# Reshaping a nanobody against an IrrE N-terminal-like protein

The starting design is a 113-residue nanobody that sits against a mostly helical surface of its target, an IrrE N-terminal-like domain-containing protein from Chloroflexota.

Target sequence, possibly a single domain: MALHDKVLPEDRVVASELTEALRGALVQDTLPCAAAFRLAEERNLPPLAVGQAADALEIRLSACQLGLFGYPGHAKGWATVAERPVSPALKAALLAAAGENRRLTCSQLWELAAQWEVPRLQLGHVADQLGIKIEGCQLGAF

Starting nanobody: DVQLVESGGGLVQPGGSLRLSCAASESISRLITVAWYRQGPGEQRELVAVILRNGSTYYADSVKGRFTISRDNAKNMVYLLMSNLRPEDTAVYYCNRSDNAPWGQGTQVTVSS

Structures and effects on binding all come from computation, not experiment. Numbering is sequential along each chain and follows no antibody scheme.

The nanobody's CDR1 loop (Leu31, Ile32, Thr33) meets target Glu111, Leu112, Gln115 and Trp116. In CDR2, Leu52 and Tyr58 cover target Ala92, Ala96 and Ala97, while Arg53 forms a salt bridge with Glu111. CDR3 (Arg97 to Asn100) reaches target Ser87, Gln115 and Trp116, and framework residues Tyr37 and Leu47 rest on Ala89.

Each trial makes replacements in the reference, the best nanobody so far, and is compared with it.

## p.Arg30Tyr and p.Tyr58Phe

What happens when one position gains a ring and another loses a hydroxyl? Predicted affinity is essentially unchanged, and the reference stays. Nanobody residue 30 only grazes target Gln115 in either form. Phe58 lies on target Ala92 as tyrosine does, suggesting that the hydroxyl is dispensable.

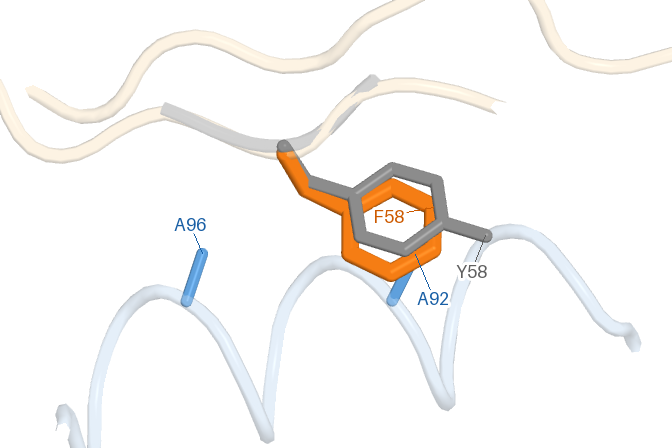
Here p.Tyr58Phe is shown with target Ala92 and Ala96 (old side chain gray, new orange, target blue). Throughout, dashed lines are the polar contacts of just the one model drawn; the discussion ignores those that don't recur across predictions.

## p.Leu31Glu and p.Thr33Ser

How does a more polar CDR1 fare? Predicted affinity decreases sharply, and the pair is dropped. In the reference, Leu31 leans on target Gln115, and Thr33 hydrogen-bonds to Gln115 and Trp116. The variant cannot be placed reliably, so the new contacts, and each replacement's share of the loss, are unknown.

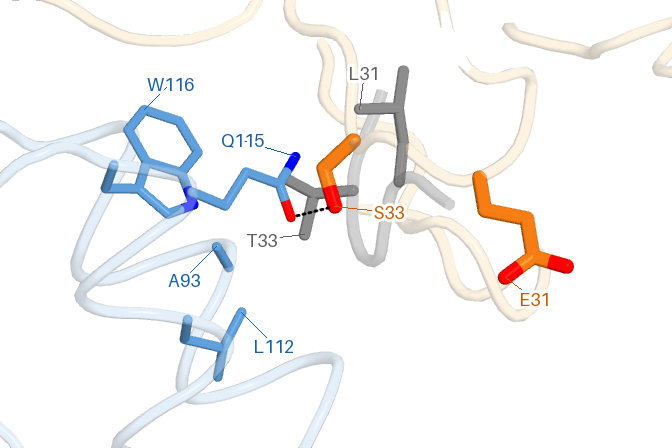
Replacements p.Thr33Ser and p.Leu31Glu with target Ala93, Leu112, Gln115 and Trp116.

## p.Ile32Trp and p.Arg97Thr

What about enlarging residue 32 while shortening residue 97? This is a much poorer predicted binder and is discarded. Both positions keep their backbone hydrogen bonds to target Gln115, but Trp32 trades Glu111 for Gln108, and Thr97 loses arginine's packing on Gln115. Nanobody Leu31 also leaves Gln115, and Asp99 leaves Trp116. The altered shapes may loosen both loops.

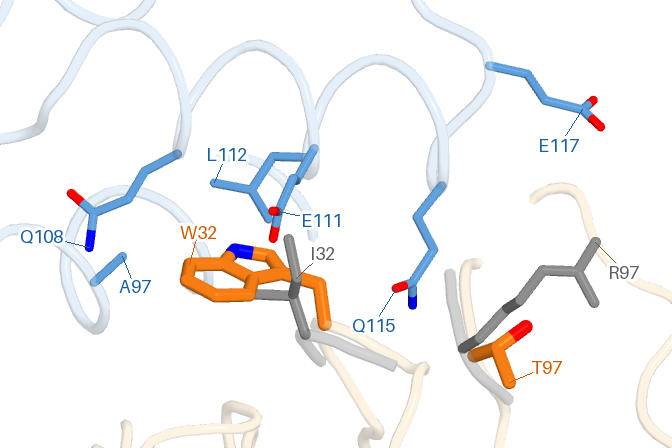
Replacements p.Ile32Trp and p.Arg97Thr near target Gln108, Glu111, Leu112 and Gln115.

## p.Leu31Phe and p.Ser98Leu

What do larger hydrophobic side chains do here? They are expected to hurt severely and are not kept. The original Leu31 touches target Gln115, and Ser98 touches Trp116. Crowding is conceivable, but the variant has no dependable binding position from which to judge either replacement.

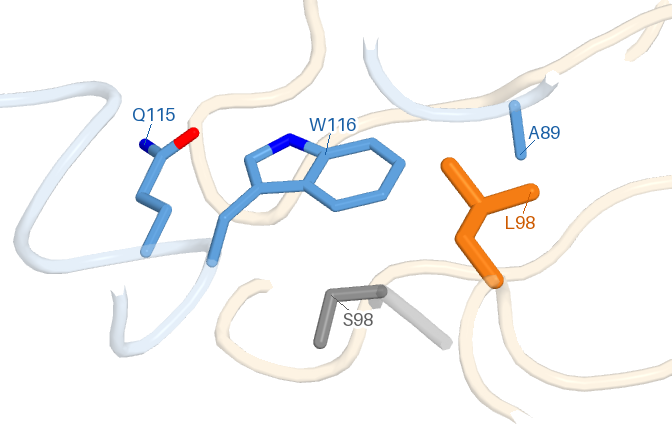
Replacement p.Ser98Leu with target Ala89, Gln115 and Trp116.

## p.Ile32Leu and p.Arg97Gln

How do a leucine isomer swap and an uncharged residue 97 compare? Predicted affinity holds about level, leaving the reference in place. Leu32 covers target Glu111 and Leu112 as isoleucine does, and Gln97 preserves arginine's packing and backbone bond with Gln115. Arginine's charge therefore seems inessential. Nanobody Asp1 also comes near the like-charged target Glu117.

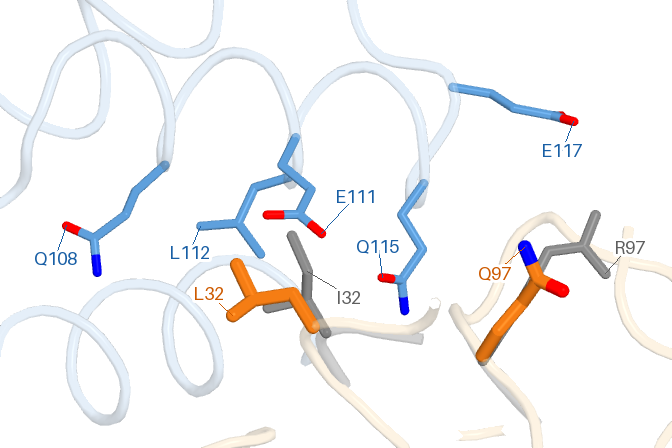
Replacements p.Ile32Leu and p.Arg97Gln near target Glu111, Leu112, Gln115 and Glu117.

## p.Ser98Arg

What does a long, positive side chain do at position 98? Predicted affinity decreases, so serine stays. Arg98 retains contact with target Trp116, adding a salt bridge to Glu117 and a hydrogen bond to the Gln115 backbone. Nanobody Val50 gains Ala93, but Leu31 and Arg97 lose their packing on Gln115, and Asp99 on Trp116. Those losses may outweigh the new bonds.

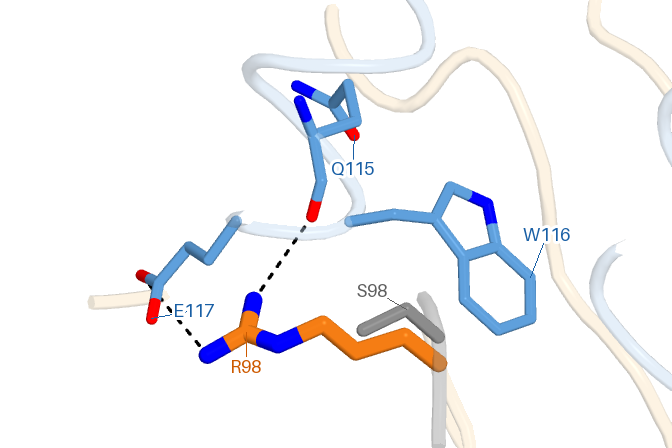
Replacement p.Ser98Arg with target Gln115, Trp116 and Glu117.

## p.Tyr58Leu

What if an aliphatic side chain replaces this CDR2 ring? The result is a poorer predicted binder and is set aside. Leu58 touches target Ala96 as well as the original Ala92, so lost contacts are not the explanation. Since phenylalanine is tolerated, a flat ring may suit this helix better.

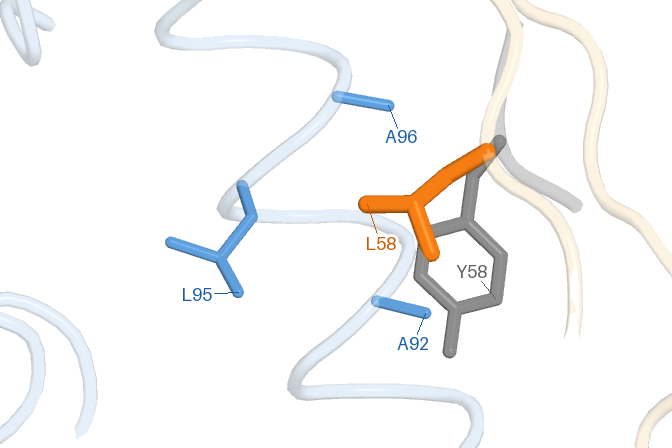
Replacement p.Tyr58Leu with target Ala92, Leu95 and Ala96.

## p.Thr57Asn and p.Ser98Lys

How does lysine at 98 fare alongside asparagine at 57? Predicted affinity barely moves, and the reference stands. Nanobody residue 57 still only brushes target Ala96. Lys98 keeps Trp116 and forms a salt bridge with Glu117, while nanobody Leu31 loses Gln115 and Asn100 loses its bond to the Trp116 backbone. Gains and losses may cancel.

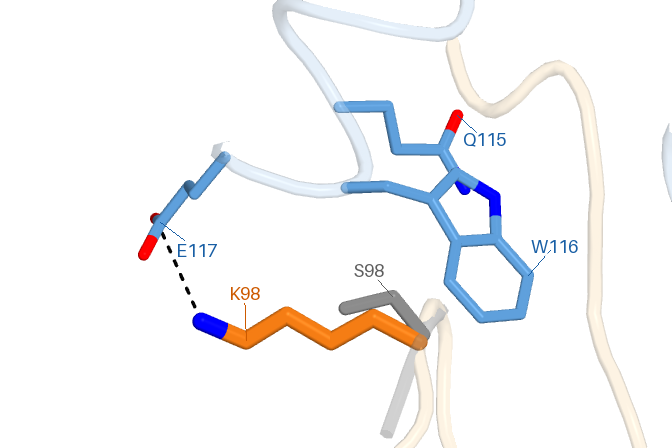
Replacement p.Ser98Lys with target Gln115, Trp116 and Glu117.

## p.Leu52Met and p.Thr57Arg

What comes of longer, flexible side chains in CDR2? They are expected to make little difference and are not adopted. Met52 covers target Ala96 and Ala97 just as leucine does, and Arg57, like threonine, scarcely meets Ala96. Nanobody Ile32 picks up Gln108, with no evident benefit.

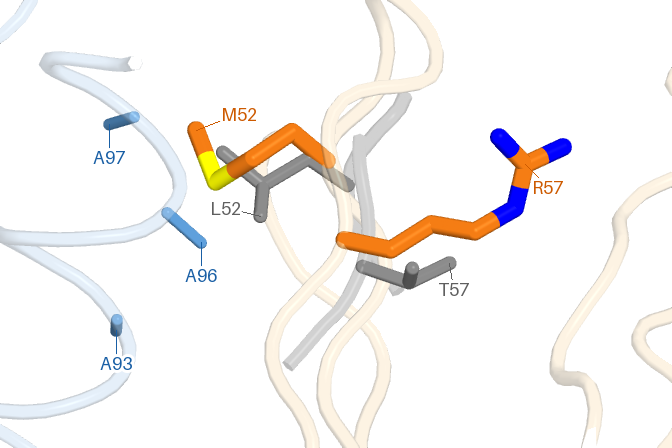
Replacements p.Leu52Met and p.Thr57Arg with target Ala93, Ala96 and Ala97.

## p.Thr57Ser and p.Ser98Ala

What follows from trimming a methyl at 57 and a hydroxyl at 98? Predicted affinity decreases, and the pair is dropped. Ser57 remains marginal to target Ala96, and Ala98 touches Trp116 as serine does. The contacts do not explain this loss.

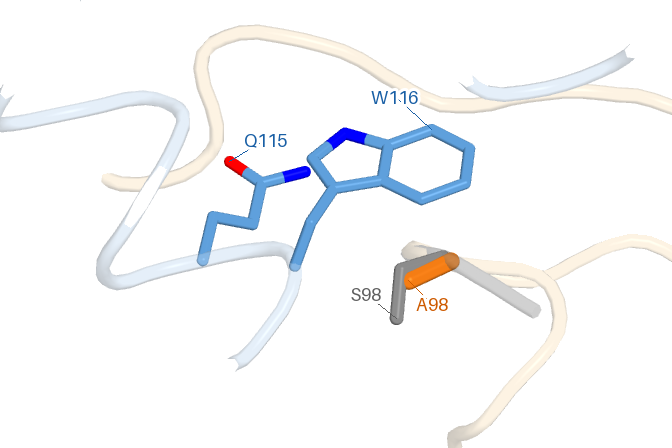
Replacement p.Ser98Ala with target Gln115 and Trp116.

## p.Arg30Thr and p.Leu52Phe

How do threonine at 30 and a ring at 52 behave together? They make a far poorer predicted binder, which is discarded. In the reference, Arg30 skims target Gln115 and Leu52 covers Ala96 and Ala97. The variant's placement is too uncertain to assign new contacts.

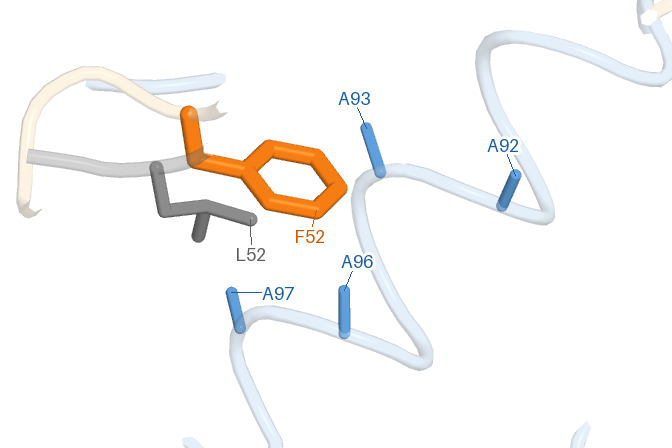
Replacement p.Leu52Phe with target Ala92, Ala93, Ala96 and Ala97.

## p.Leu52Phe

What does that ring do alone? It is expected to hurt, though less than the pair, so leucine stays. Phe52 keeps target Ala97 but loses Ala96, while nanobody Ile32 gains Gln108 and Val50 gains Ala93. A rigid ring may be too bulky here. The comparison also suggests that p.Arg30Thr deepens the previous loss, despite its peripheral position.

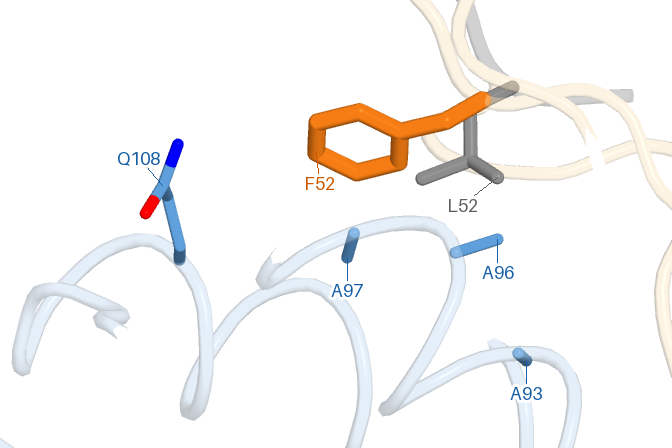
Replacement p.Leu52Phe with target Ala93, Ala96, Ala97 and Gln108.

## p.Ser56Gly and p.Ser98Asp

What happens with glycine in CDR2 and another acid in CDR3? Predicted affinity increases, and this becomes the reference. The local contacts persist: residue 56 grazes target Ala96 and residue 98 touches Trp116. Elsewhere, nanobody Val50 gains Ala93, Tyr58 gains Leu95 and Asp99 gains Ala89, while Leu31 and Arg97 lose packing on Gln115. The nanobody may settle better on the alanine-rich helix, but neither replacement can be credited alone.

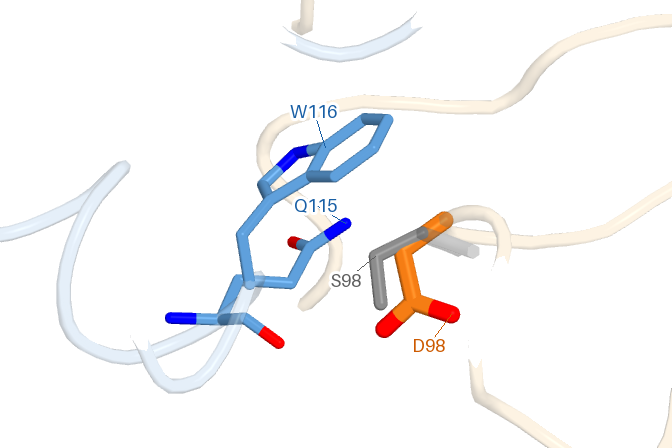
Replacement p.Ser98Asp with target Gln115 and Trp116.

## p.Ile32Leu and p.Thr57Tyr

How does leucine at 32 fare with tyrosine at 57? Predicted affinity is about the same, so neither is carried forward. Leu32 keeps target Glu111, Leu112 and the backbone bond to Gln115, but lacks isoleucine's packing on Gln115. Nanobody Val50 gains Ala92. Even tyrosine at 57 hardly reaches Ala96, suggesting that this position lies at the rim.

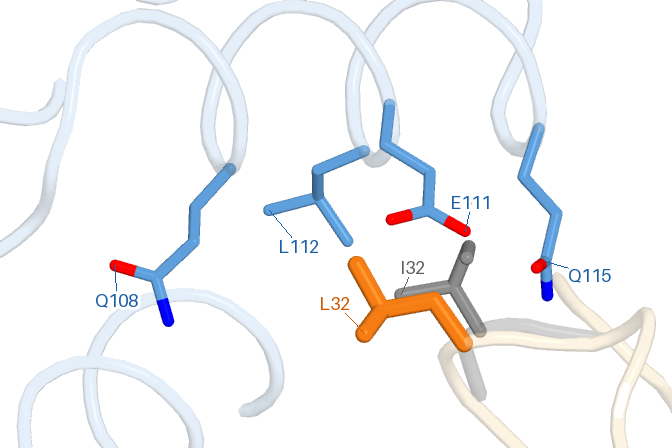
Replacement p.Ile32Leu with target Gln108, Glu111, Leu112 and Gln115.

## p.Leu52Ala

What if residue 52 shrinks to a methyl side chain? This is a better predicted binder and the new reference. Ala52 still touches target Ala96 and Ala97. Nanobody Leu31 regains Gln115, Thr33 gains Ala93 and Val50 gains Ala92, although Ile32 loses packing on Gln115 and Thr33 its hydrogen bond to Trp116. With methionine tolerated in a pair and phenylalanine unfavorable, a plausible reading is that less bulk lets the surfaces close together.

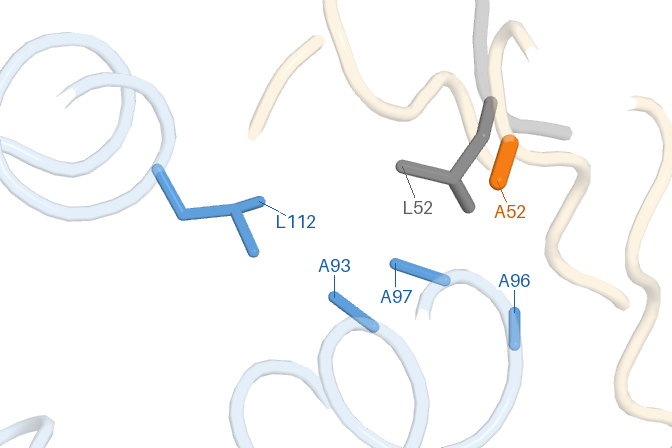
Replacement p.Leu52Ala with target Ala93, Ala96, Ala97 and Leu112.

## p.Thr33Val and p.Asn54Gly

What is the effect of removing these polar groups? The pair is expected to help and joins the reference. Val33 gives up threonine's side-chain hydrogen bond to target Gln115, keeps the backbone bond and Ala93 contact, and adds packing on Trp116. Gly54 loses asparagine's bond to the Ala97 backbone and has no stable target contact. Nanobody Ile32 gains Gln108, and Arg97 adds a backbone bond to Trp116. Nonpolar valine may suit its alanine and tryptophan neighbors, though its contribution is not isolated.

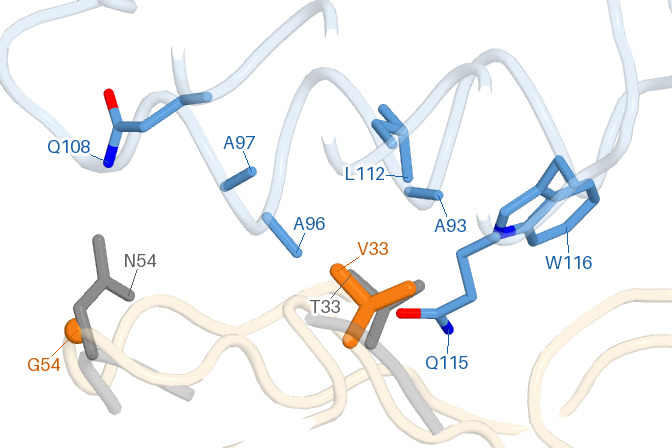
Replacements p.Thr33Val and p.Asn54Gly near target Ala93, Ala97, Gln115 and Trp116.

## p.Val33Pro and p.Tyr58Gly

What do proline and glycine do at these contact positions? Predicted affinity decreases steeply, so the reference stands. No trustworthy placement emerges, leaving the causes uncertain. Proline lacks a backbone NH and could disrupt Val33's backbone bond to target Gln115, while glycine removes the ring covering Ala92 and Leu95.

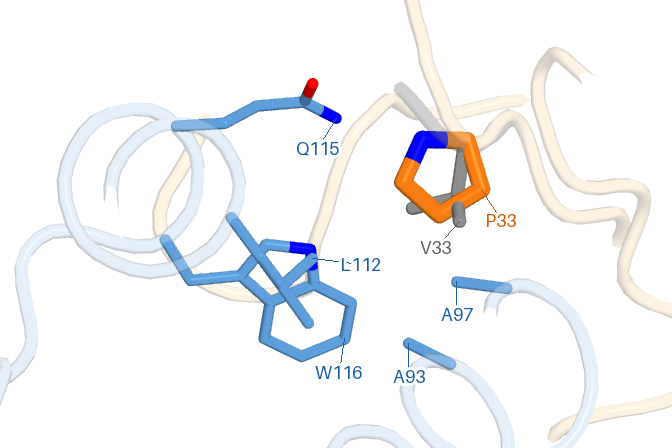
Replacement p.Val33Pro, laid onto the earlier design's pose, near target Ala93, Gln115 and Trp116.

## p.Leu31Ile and p.Ile32Lys

How does CDR1 respond to shifted branching and a positive charge? The variant is a far poorer predicted binder and is not kept. Ile31 loses leucine's contact with target Gln115. Lys32 merely rests on Gln115, giving up its backbone bond and the packing on Gln108, Glu111 and Leu112. Nanobody Val33 loses its backbone bond too, Ala52 leaves Ala97, and Arg53's salt bridge breaks. The pair appears to unseat CDR1 and part of CDR2.

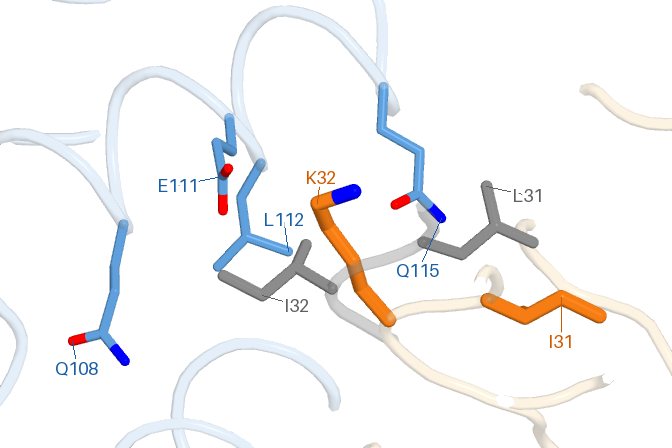
Replacements p.Ile32Lys and p.Leu31Ile with target Gln108, Glu111, Leu112 and Gln115.

## The resulting design

The best design carries p.Thr33Val, p.Leu52Ala, p.Asn54Gly, p.Ser56Gly and p.Ser98Asp. It is a far better predicted binder than the start, and its interface is modelled with confidence.

Final nanobody: DVQLVESGGGLVQPGGSLRLSCAASESISRLIVVAWYRQGPGEQRELVAVIARGGGTYYADSVKGRFTISRDNAKNMVYLLMSNLRPEDTAVYYCNRDDNAPWGQGTQVTVSS

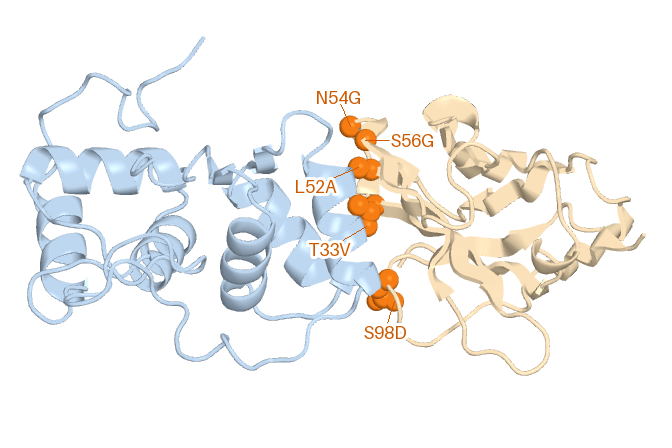
The final complex, with the target pale blue, the nanobody pale orange and changed side chains as orange spheres.

## What this target wants

The predictions favor close nonpolar packing, anchored by hydrogen bonds from the nanobody backbone at 32, 33 and 97 to target Gln115. In CDR1, they favor leucine at 31, isoleucine or leucine at 32 over target Leu112, and valine at 33 against Ala93 and Trp116.

Along the target's alanine-rich helix, they favor a small residue at nanobody position 52 and an aromatic ring at 58, supported by Tyr37, Leu47 and Val50. Nanobody Arg53 pairs with target Glu111, and Asp99 bonds to Ser87. Arginine or glutamine serves at 97. Val33, Gly54, Gly56 and Asp98 are supported only as members of pairs.

The models argue against phenylalanine at 52, leucine at 58 and arginine at 98; salt bridges from position 98 to target Glu117 bring no net predicted gain. Paired trials also counsel against replacing Leu31, putting bulk or charge at 32, or combining proline at 33 with loss of the ring at 58.